Minibinder mutations against a Bacillota winged helix-turn-helix domain-containing protein

Target sequence: MTLKEFDLLRLLAQNPFRVFTREQLLEKVWGFDYPGDTRTIDVHICSLRRKLENKKGNHNYFIETIRGIGYKFGHKGK

Starting binder, the first reference: SNMLSRSAIRLIISLLMDSMNDILDEIDEDSELVADIRRIKRAIRRLRRLIDEGASSRINNSEFNDIFDAALNVMERYERQRRRRQQ

Modelled complex:
């Protein structure tokens, strides 16, 4: 896993069930002065999900997409 | 006041352990990072033991957060060292 992937995971997992918008994630992990756009978040979430799935196998839905809003860290089975 | 599930904590500390071991395999025995990595690994093993023994209620968010933060600090320092060597 890359350093940015661990940073993103830390923010989400340390605030379980909190929904973060893409803008909030970009600001908190990349900073206010990052020139990229919110698609950076989608790419990193996709990569992070894949790596979580490969490590765990059957328990693959810790990061949930909240349609139209953003992402949160959820518990298995919820 | 929300807490991560035992399975989520177990997965995350497994990923952190893998990263600590990967760094440890690449650095010298006298590197400044070795002591910090060994301390982090001991803390991870304690959390894993608590989960495996059914005592995960004794794990608090602060303890887990501190381990995560410490591991990321090591990763950041290691990355800076790697980048300097590539220059």
């Amino acid at each position: 896993m890359t350093l940015k992937e661990f940073d993103l995971l830390r923010l989400l997992a340390q605030n379980p069930f909190r929904v973060f918008t893409r803008e909030q994630l970009l600001e908190k992990v990349w900073g206010f002065d990052y020139p990229g756009d919110t698609r950076t978040i989608d790419v990193h979430i996709c990569s992070l999900r894949r790596k979580l799935e490969n490590k765990k196998g059957n328990h693959n839905y810790f990061i949930e997409t909240i349609r139209g809003i953003g992402y949160k860290f959820g518990h298995k089975g919820k | 006041s929300n807490m991560l599930s035992r399975s989520a904590i177990r997965l995350i500390i497994s990923l952190l352990m893998d990263s600590m071991n990967d760094i440890l395999d690449e650095i010298d025995e006298d590197s400044e990072l070795v002591a910090d990595i060994r301390r982090i690994k001991r803390a991870i093993r304690r959390l894993r033991r608590l989960i495996d023994e059914g005592a995960s209620s004794r794990i608090n968010n602060s303890e887990f957060n501190d381990i995560f933060d410490a591991a990321l600090n090591v990763m950041e320092r290691y990355e800076r060292q790697r980048r300097r060597r590539q220059q």

All structures and effects on binding described here were predicted by computer, not measured.

1. L11F+I12E ranked far worse than the reference. Binder L11 had rested against target L52, K55, K56 and F62, and I12 against target L9 and F73, but the mutant could not be placed reliably. Extra bulk or a charge on this largely hydrophobic surface could have been responsible.

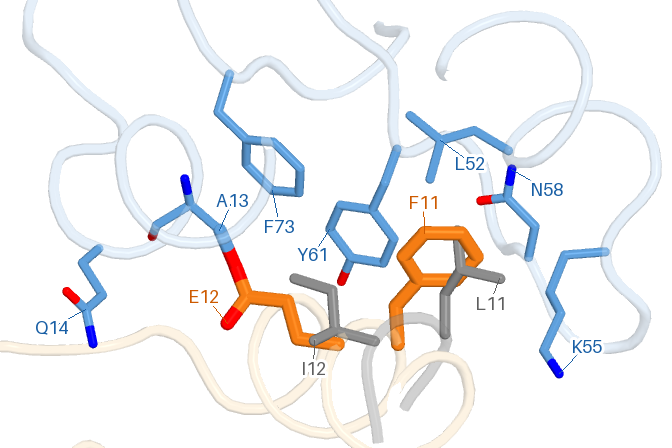
L11F+I12E near target L52, K55 and F73, with old side chains gray, new ones orange and target residues blue. Only one of the repeated predictions is pictured each time, with dashes for its possible hydrogen bonds; a bond that most other predictions lack is treated as absent in the text.

2. With N2V+M75V, predicted affinity fell. The binder's loop residue 2 lost its faint contact with target P16 and F17. In helix 3, V75 still touched target F6, as the longer methionine had, but binder L15 no longer did. Poorer coverage of that ring may have mattered.

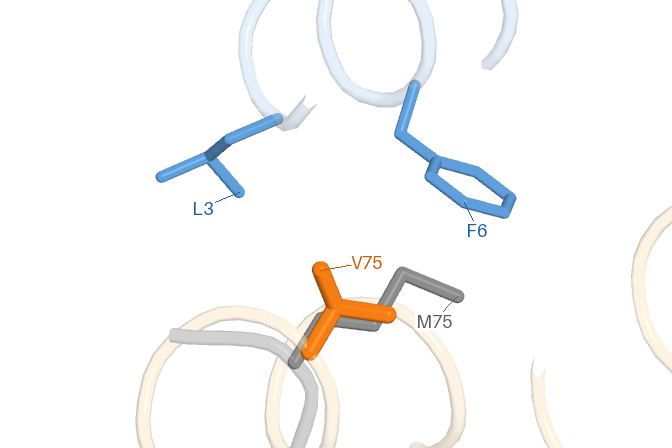
M75V beside target L3 and F6.

3. M3L+S19E ranked about level with the reference, which was retained. Binder residue 3 still only grazed target F17, and E19 kept the serine's contact with target F6.

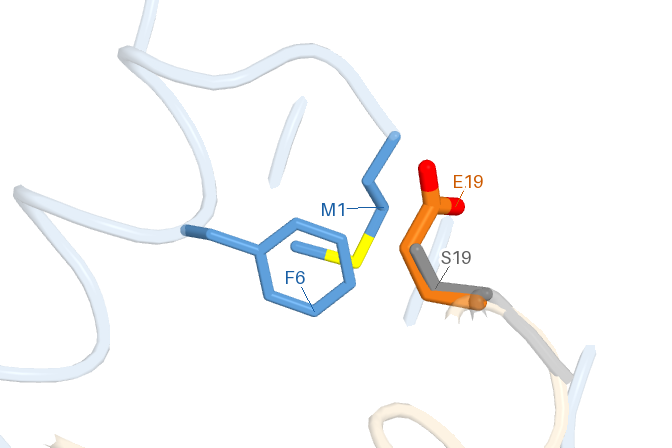
S19E beside target M1 and F6.

4. Predicted affinity fell sharply for S14W+L15T. In binder helix 1, tryptophan replaced a hydrogen bond to target K55 with simple packing. Leucine 15 had spanned target M1, F6 and K55, whereas the shorter, more polar threonine reached only M1. Either loss could have contributed.

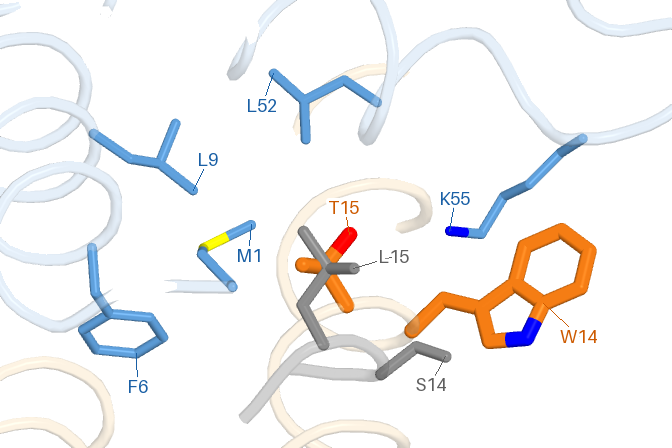
S14W+L15T near target M1, F6 and K55.

5. S5V+S7E ranked worse. Both binder serines had brushed target F62. V5 made no lasting contact, while E7 lay against target Y61 and hydrogen-bonded to it. The binder shifted, and its A8 and L11 left target F62, a loss the new bonding apparently did not repay.

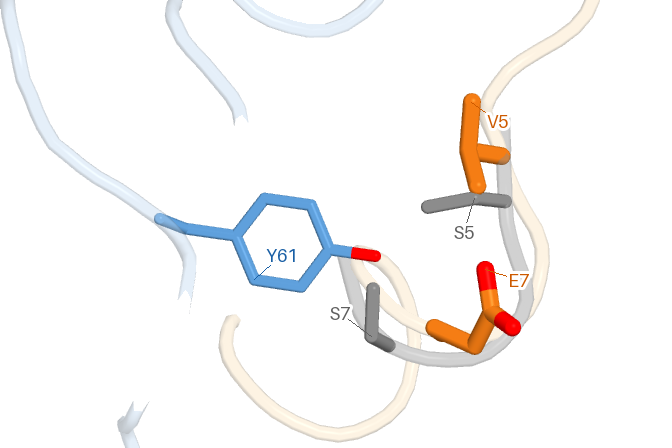
S5V+S7E near target Y61, with the old binder overlaid on the new pose.

6. Predicted affinity rose with L11N+L72M, which became the reference. Binder N11 gave up some of the leucine's packing but hydrogen-bonded to the backbone of target L52. In helix 3, M72 kept the contacts with target F6 and R10 and added L3 and D7. Methionine's flexible reach may have suited this target helix, though neither mutation was tested alone.

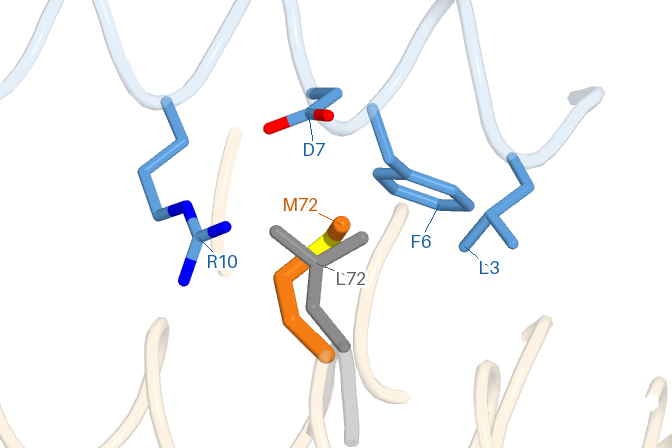
L72M among target L3, F6, D7 and R10.

7. A8W+L16M ranked far worse. Binder W8 added target F17 and G74 to the alanine's contacts with F62 and F73, and residue 16 stayed on target F6. However, binder N11 lost its hydrogen bond and I12 left target L9, suggesting that the large ring displaced the rest of helix 1.

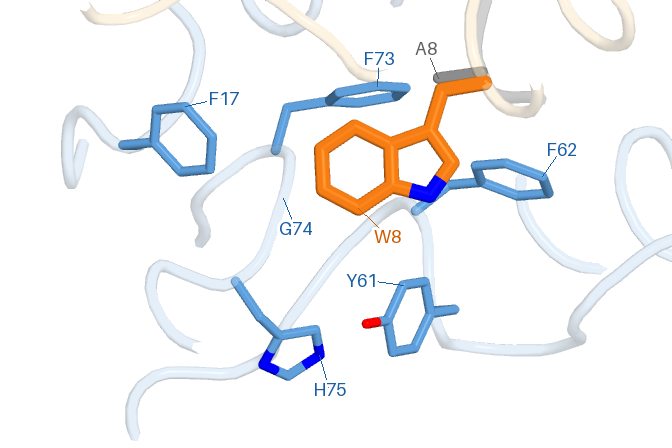
A8W near target F17, F62, F73 and G74.

8. For L4N+M75L, predicted affinity fell steeply and no dependable binding arrangement emerged. Binder L4 had covered target A13, P16 and F73, a nonpolar patch that probably suited asparagine poorly. The branched leucine may also have fitted less well where M75 had met target L3 and F6.

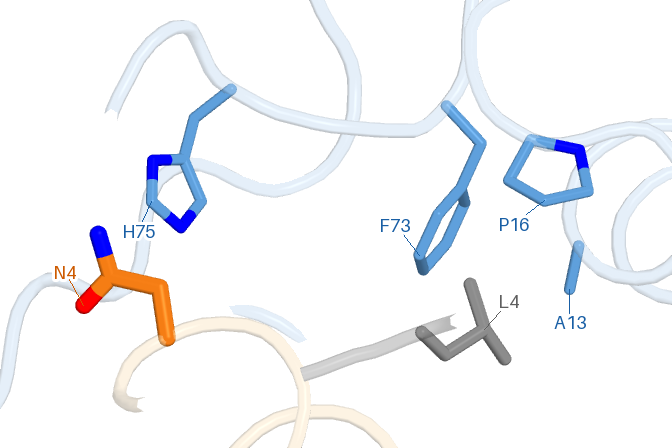
L4N near target A13, P16 and F73, with the mutant overlaid on the earlier design's pose.

9. A8V+N11L ranked better and became the reference, keeping M72 and restoring the original leucine at 11. The binder shifted: V8 contacted target Y61 and F73 where alanine had met F62 and F73, and L11 traded the asparagine's backbone hydrogen bond for contact with target N58 and Y61. Binder S7 also hydrogen-bonded to Y61, so closer packing around this tyrosine was a plausible source of the gain.

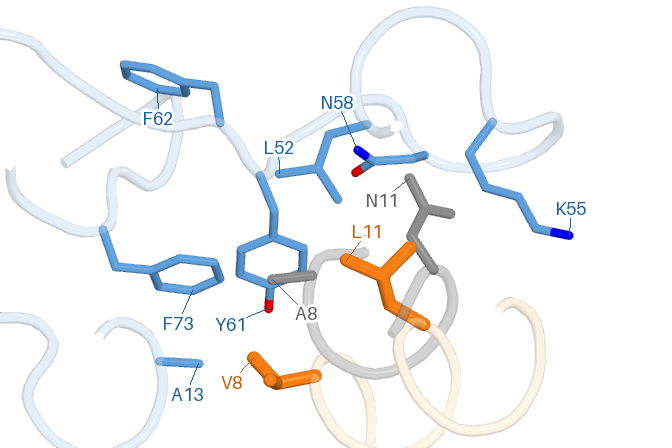
A8V+N11L near target N58, Y61, F62 and F73.

10. L4D+L11R brought a large fall in predicted affinity. Binder D4 lost the leucine's contacts with target A13 and Q14 and only skimmed H75. R11 left target N58 and Y61 for L52, F62 and a hydrogen bond to the K51 backbone. As the binder moved, its S7 and S14 lost their hydrogen bonds to target Y61 and K55.

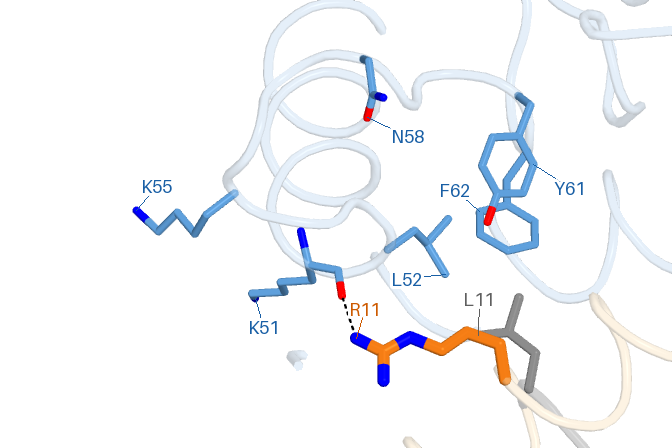
L11R near target K51, L52, Y61 and F62.

11. F68Q+E76Q ranked worse. Binder Q68 kept the phenylalanine's contacts with target F6 and R10 and added a hydrogen bond to R10, while residue 76 moved closer to target L3. But binder L15 lost target M1 and F6, and I12 lost L9. The ring at 68 may have supported that hydrophobic cluster.

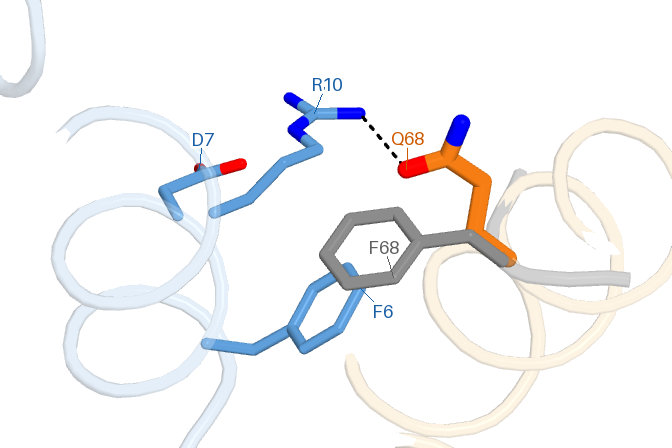
F68Q beside target F6, D7 and R10.

12. Predicted affinity fell with L4Q+S7D. Binder Q4 exchanged packing against target A13 and Q14 for hydrogen bonds to H75 and, through the backbone, Y61. D7 still touched target Y61 but lacked the serine's hydrogen bond. The new polar contacts seemingly did not replace the old ones.

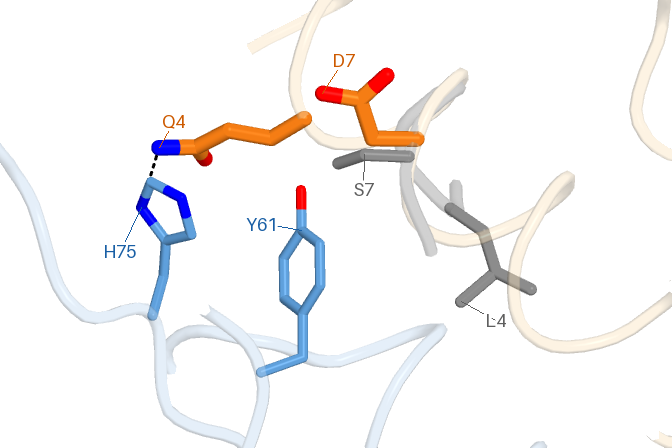
L4Q+S7D near target Y61 and H75, with the old binder overlaid on the new pose.

13. V8F+M75W ranked far worse, and its position on the target was uncertain. Binder V8 had sat against target Y61 and F73, and M75 against target T2, L3 and F6. Either site may have lacked room for a ring; the earlier result with W8 was consistent with crowding at 8.

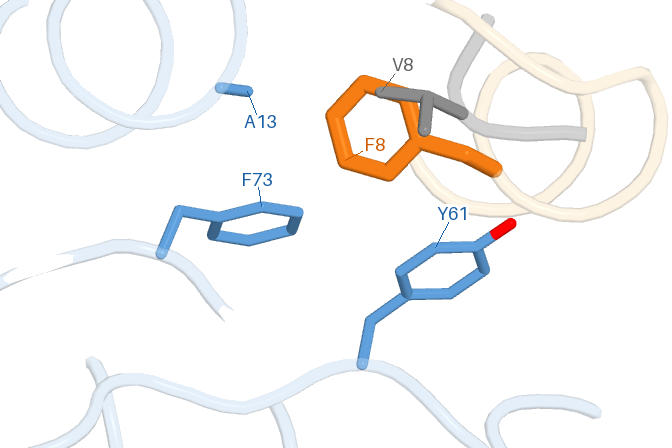
V8F near target A13, Y61 and F73.

14. D69K+E76L left predicted affinity essentially unchanged, and the reference stayed. Binder K69 lost the aspartate's salt bridge to target R10, while L76 turned a marginal contact with target L3 into a fuller one. Either the bridge contributed little or the added packing offset its loss.

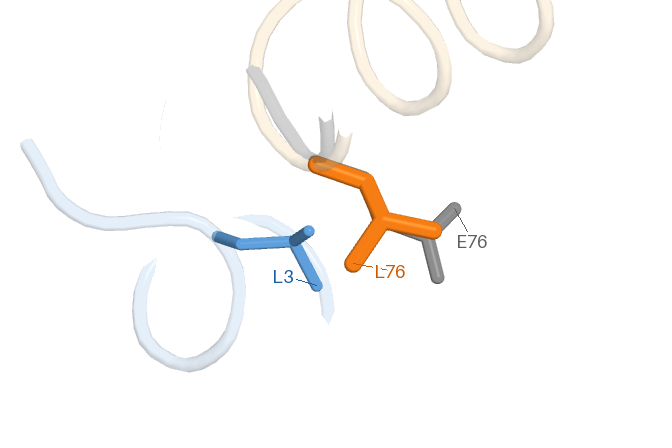
E76L beside target L3.

15. R6P+V8A ranked worse. Binder residue 6 had no stable target contact before or after, though proline could have disturbed helix 1. A8 returned to target F62 and F73, and binder S7 lost target Y61 as the pose moved. This fitted the idea that valine favored the arrangement around Y61, without isolating its effect.

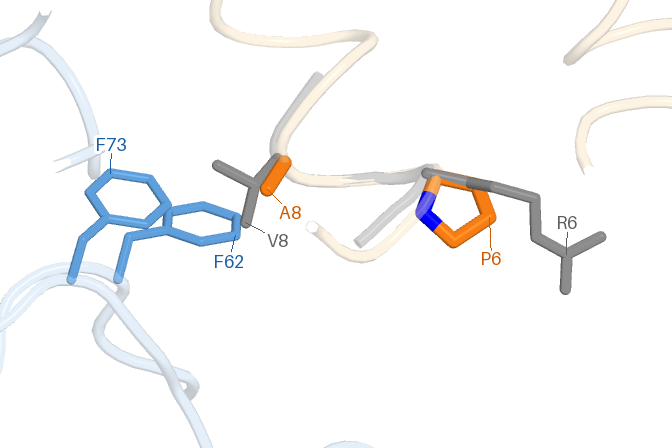
R6P+V8A near target F62 and F73, with the old binder overlaid on the new pose.

16. L11M+L15K lowered predicted affinity. Binder residue 11 moved from target N58 and Y61 to L9 and L52. K15 still touched target M1 and F6 and hydrogen-bonded to the K51 backbone, but it put a positive charge near target K55, which was probably unfavorable.

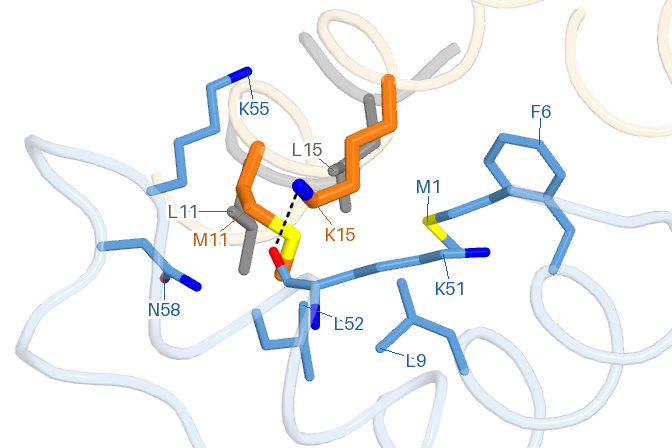
L11M+L15K near target M1, F6, L52 and K55.

17. F68W+V74A ranked much like the reference and was not adopted. Binder W68 retained target F6 and R10 and also reached D7, while residue 74 stayed out of the interface. Target R10 lost its salt bridge to binder D69 but gained contacts with binder F64 and N65, perhaps an even exchange.

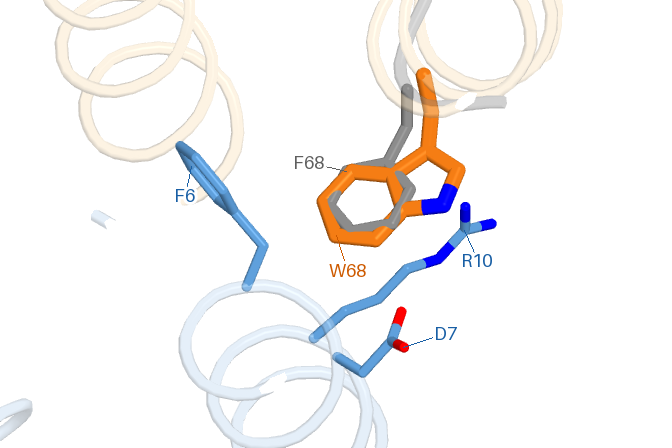
F68W beside target F6, D7 and R10.

18. With E63R+M72L, predicted affinity fell a long way. Binder L72 touched target L3 and F6 just as methionine had, and residue 63 made no persistent target contact in either form, so the contacts did not explain the drop. It agreed with a preference for M72, but the charge reversal could also have been responsible.

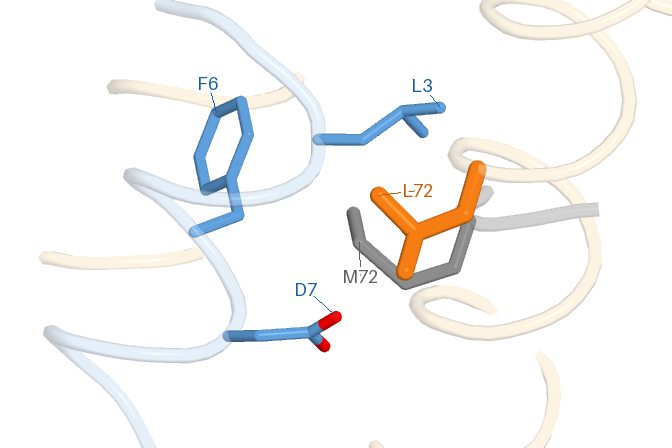
M72L beside target L3, F6 and D7.

19. S7A+L11R ranked far worse. Binder A7 lost the serine's hydrogen bond and packing with target Y61. R11 again left target N58 and Y61, this time bonding to the backbones of K51 and L52. In the shifted pose, binder V8 also left Y61, and S14 lost its bond to target K55. Both R11 mutants showed this move, which implicated the arginine.

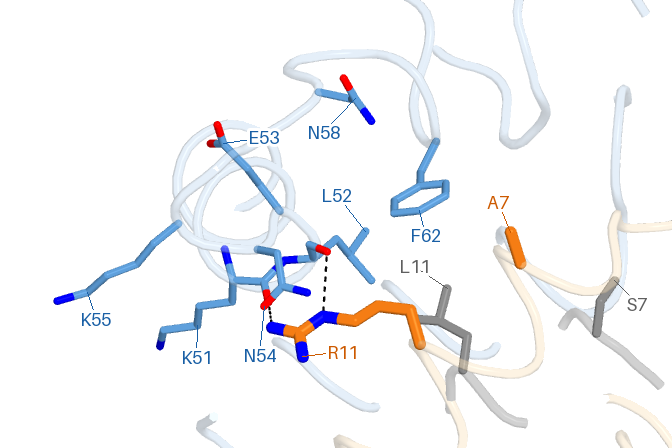
S7A+L11R near target K51, L52, K55 and F62.

The best design overall was mutant 9, which differed from the start by A8V+L72M, ranked better than it and had a confidently predicted interface.

Final sequence: SNMLSRSVIRLIISLLMDSMNDILDEIDEDSELVADIRRIKRAIRRLRRLIDEGASSRINNSEFNDIFDAAMNVMERYERQRRRRQQ

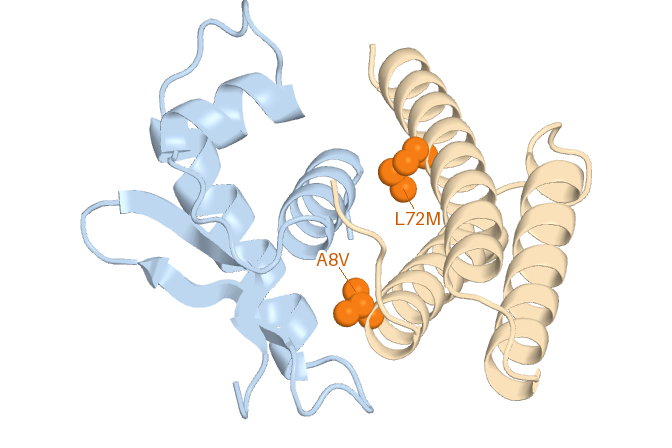
The final complex, with the target pale blue, the binder pale orange and side chains that differ from the start as orange spheres.

The predictions favored a mostly hydrophobic interface covering two parts of this target, although mutations always came in pairs and single-position preferences remain inferences. Around target Y61 and F73, they favored a small hydrogen-bonding serine at binder position 7, a compact valine at 8 and leucine at 11. Binder L4 covered target A13 and Q14 nearby, and I12 met target L9. Around target L3, F6 and R10, they favored leucine at binder position 15, an aromatic ring at 68 and flexible methionines at 72 and 75. Binder S14 and D18 supplied polar partners for target K55.

The predictions argued against large rings at binder position 8, polar replacements for L4, arginine or phenylalanine at 11, and a charge at 12 or 15. They were more tolerant at positions 3, 19, 69, 74 and 76. Added hydrogen bonds or bulk generally did not raise predicted affinity when they came at the expense of existing packing.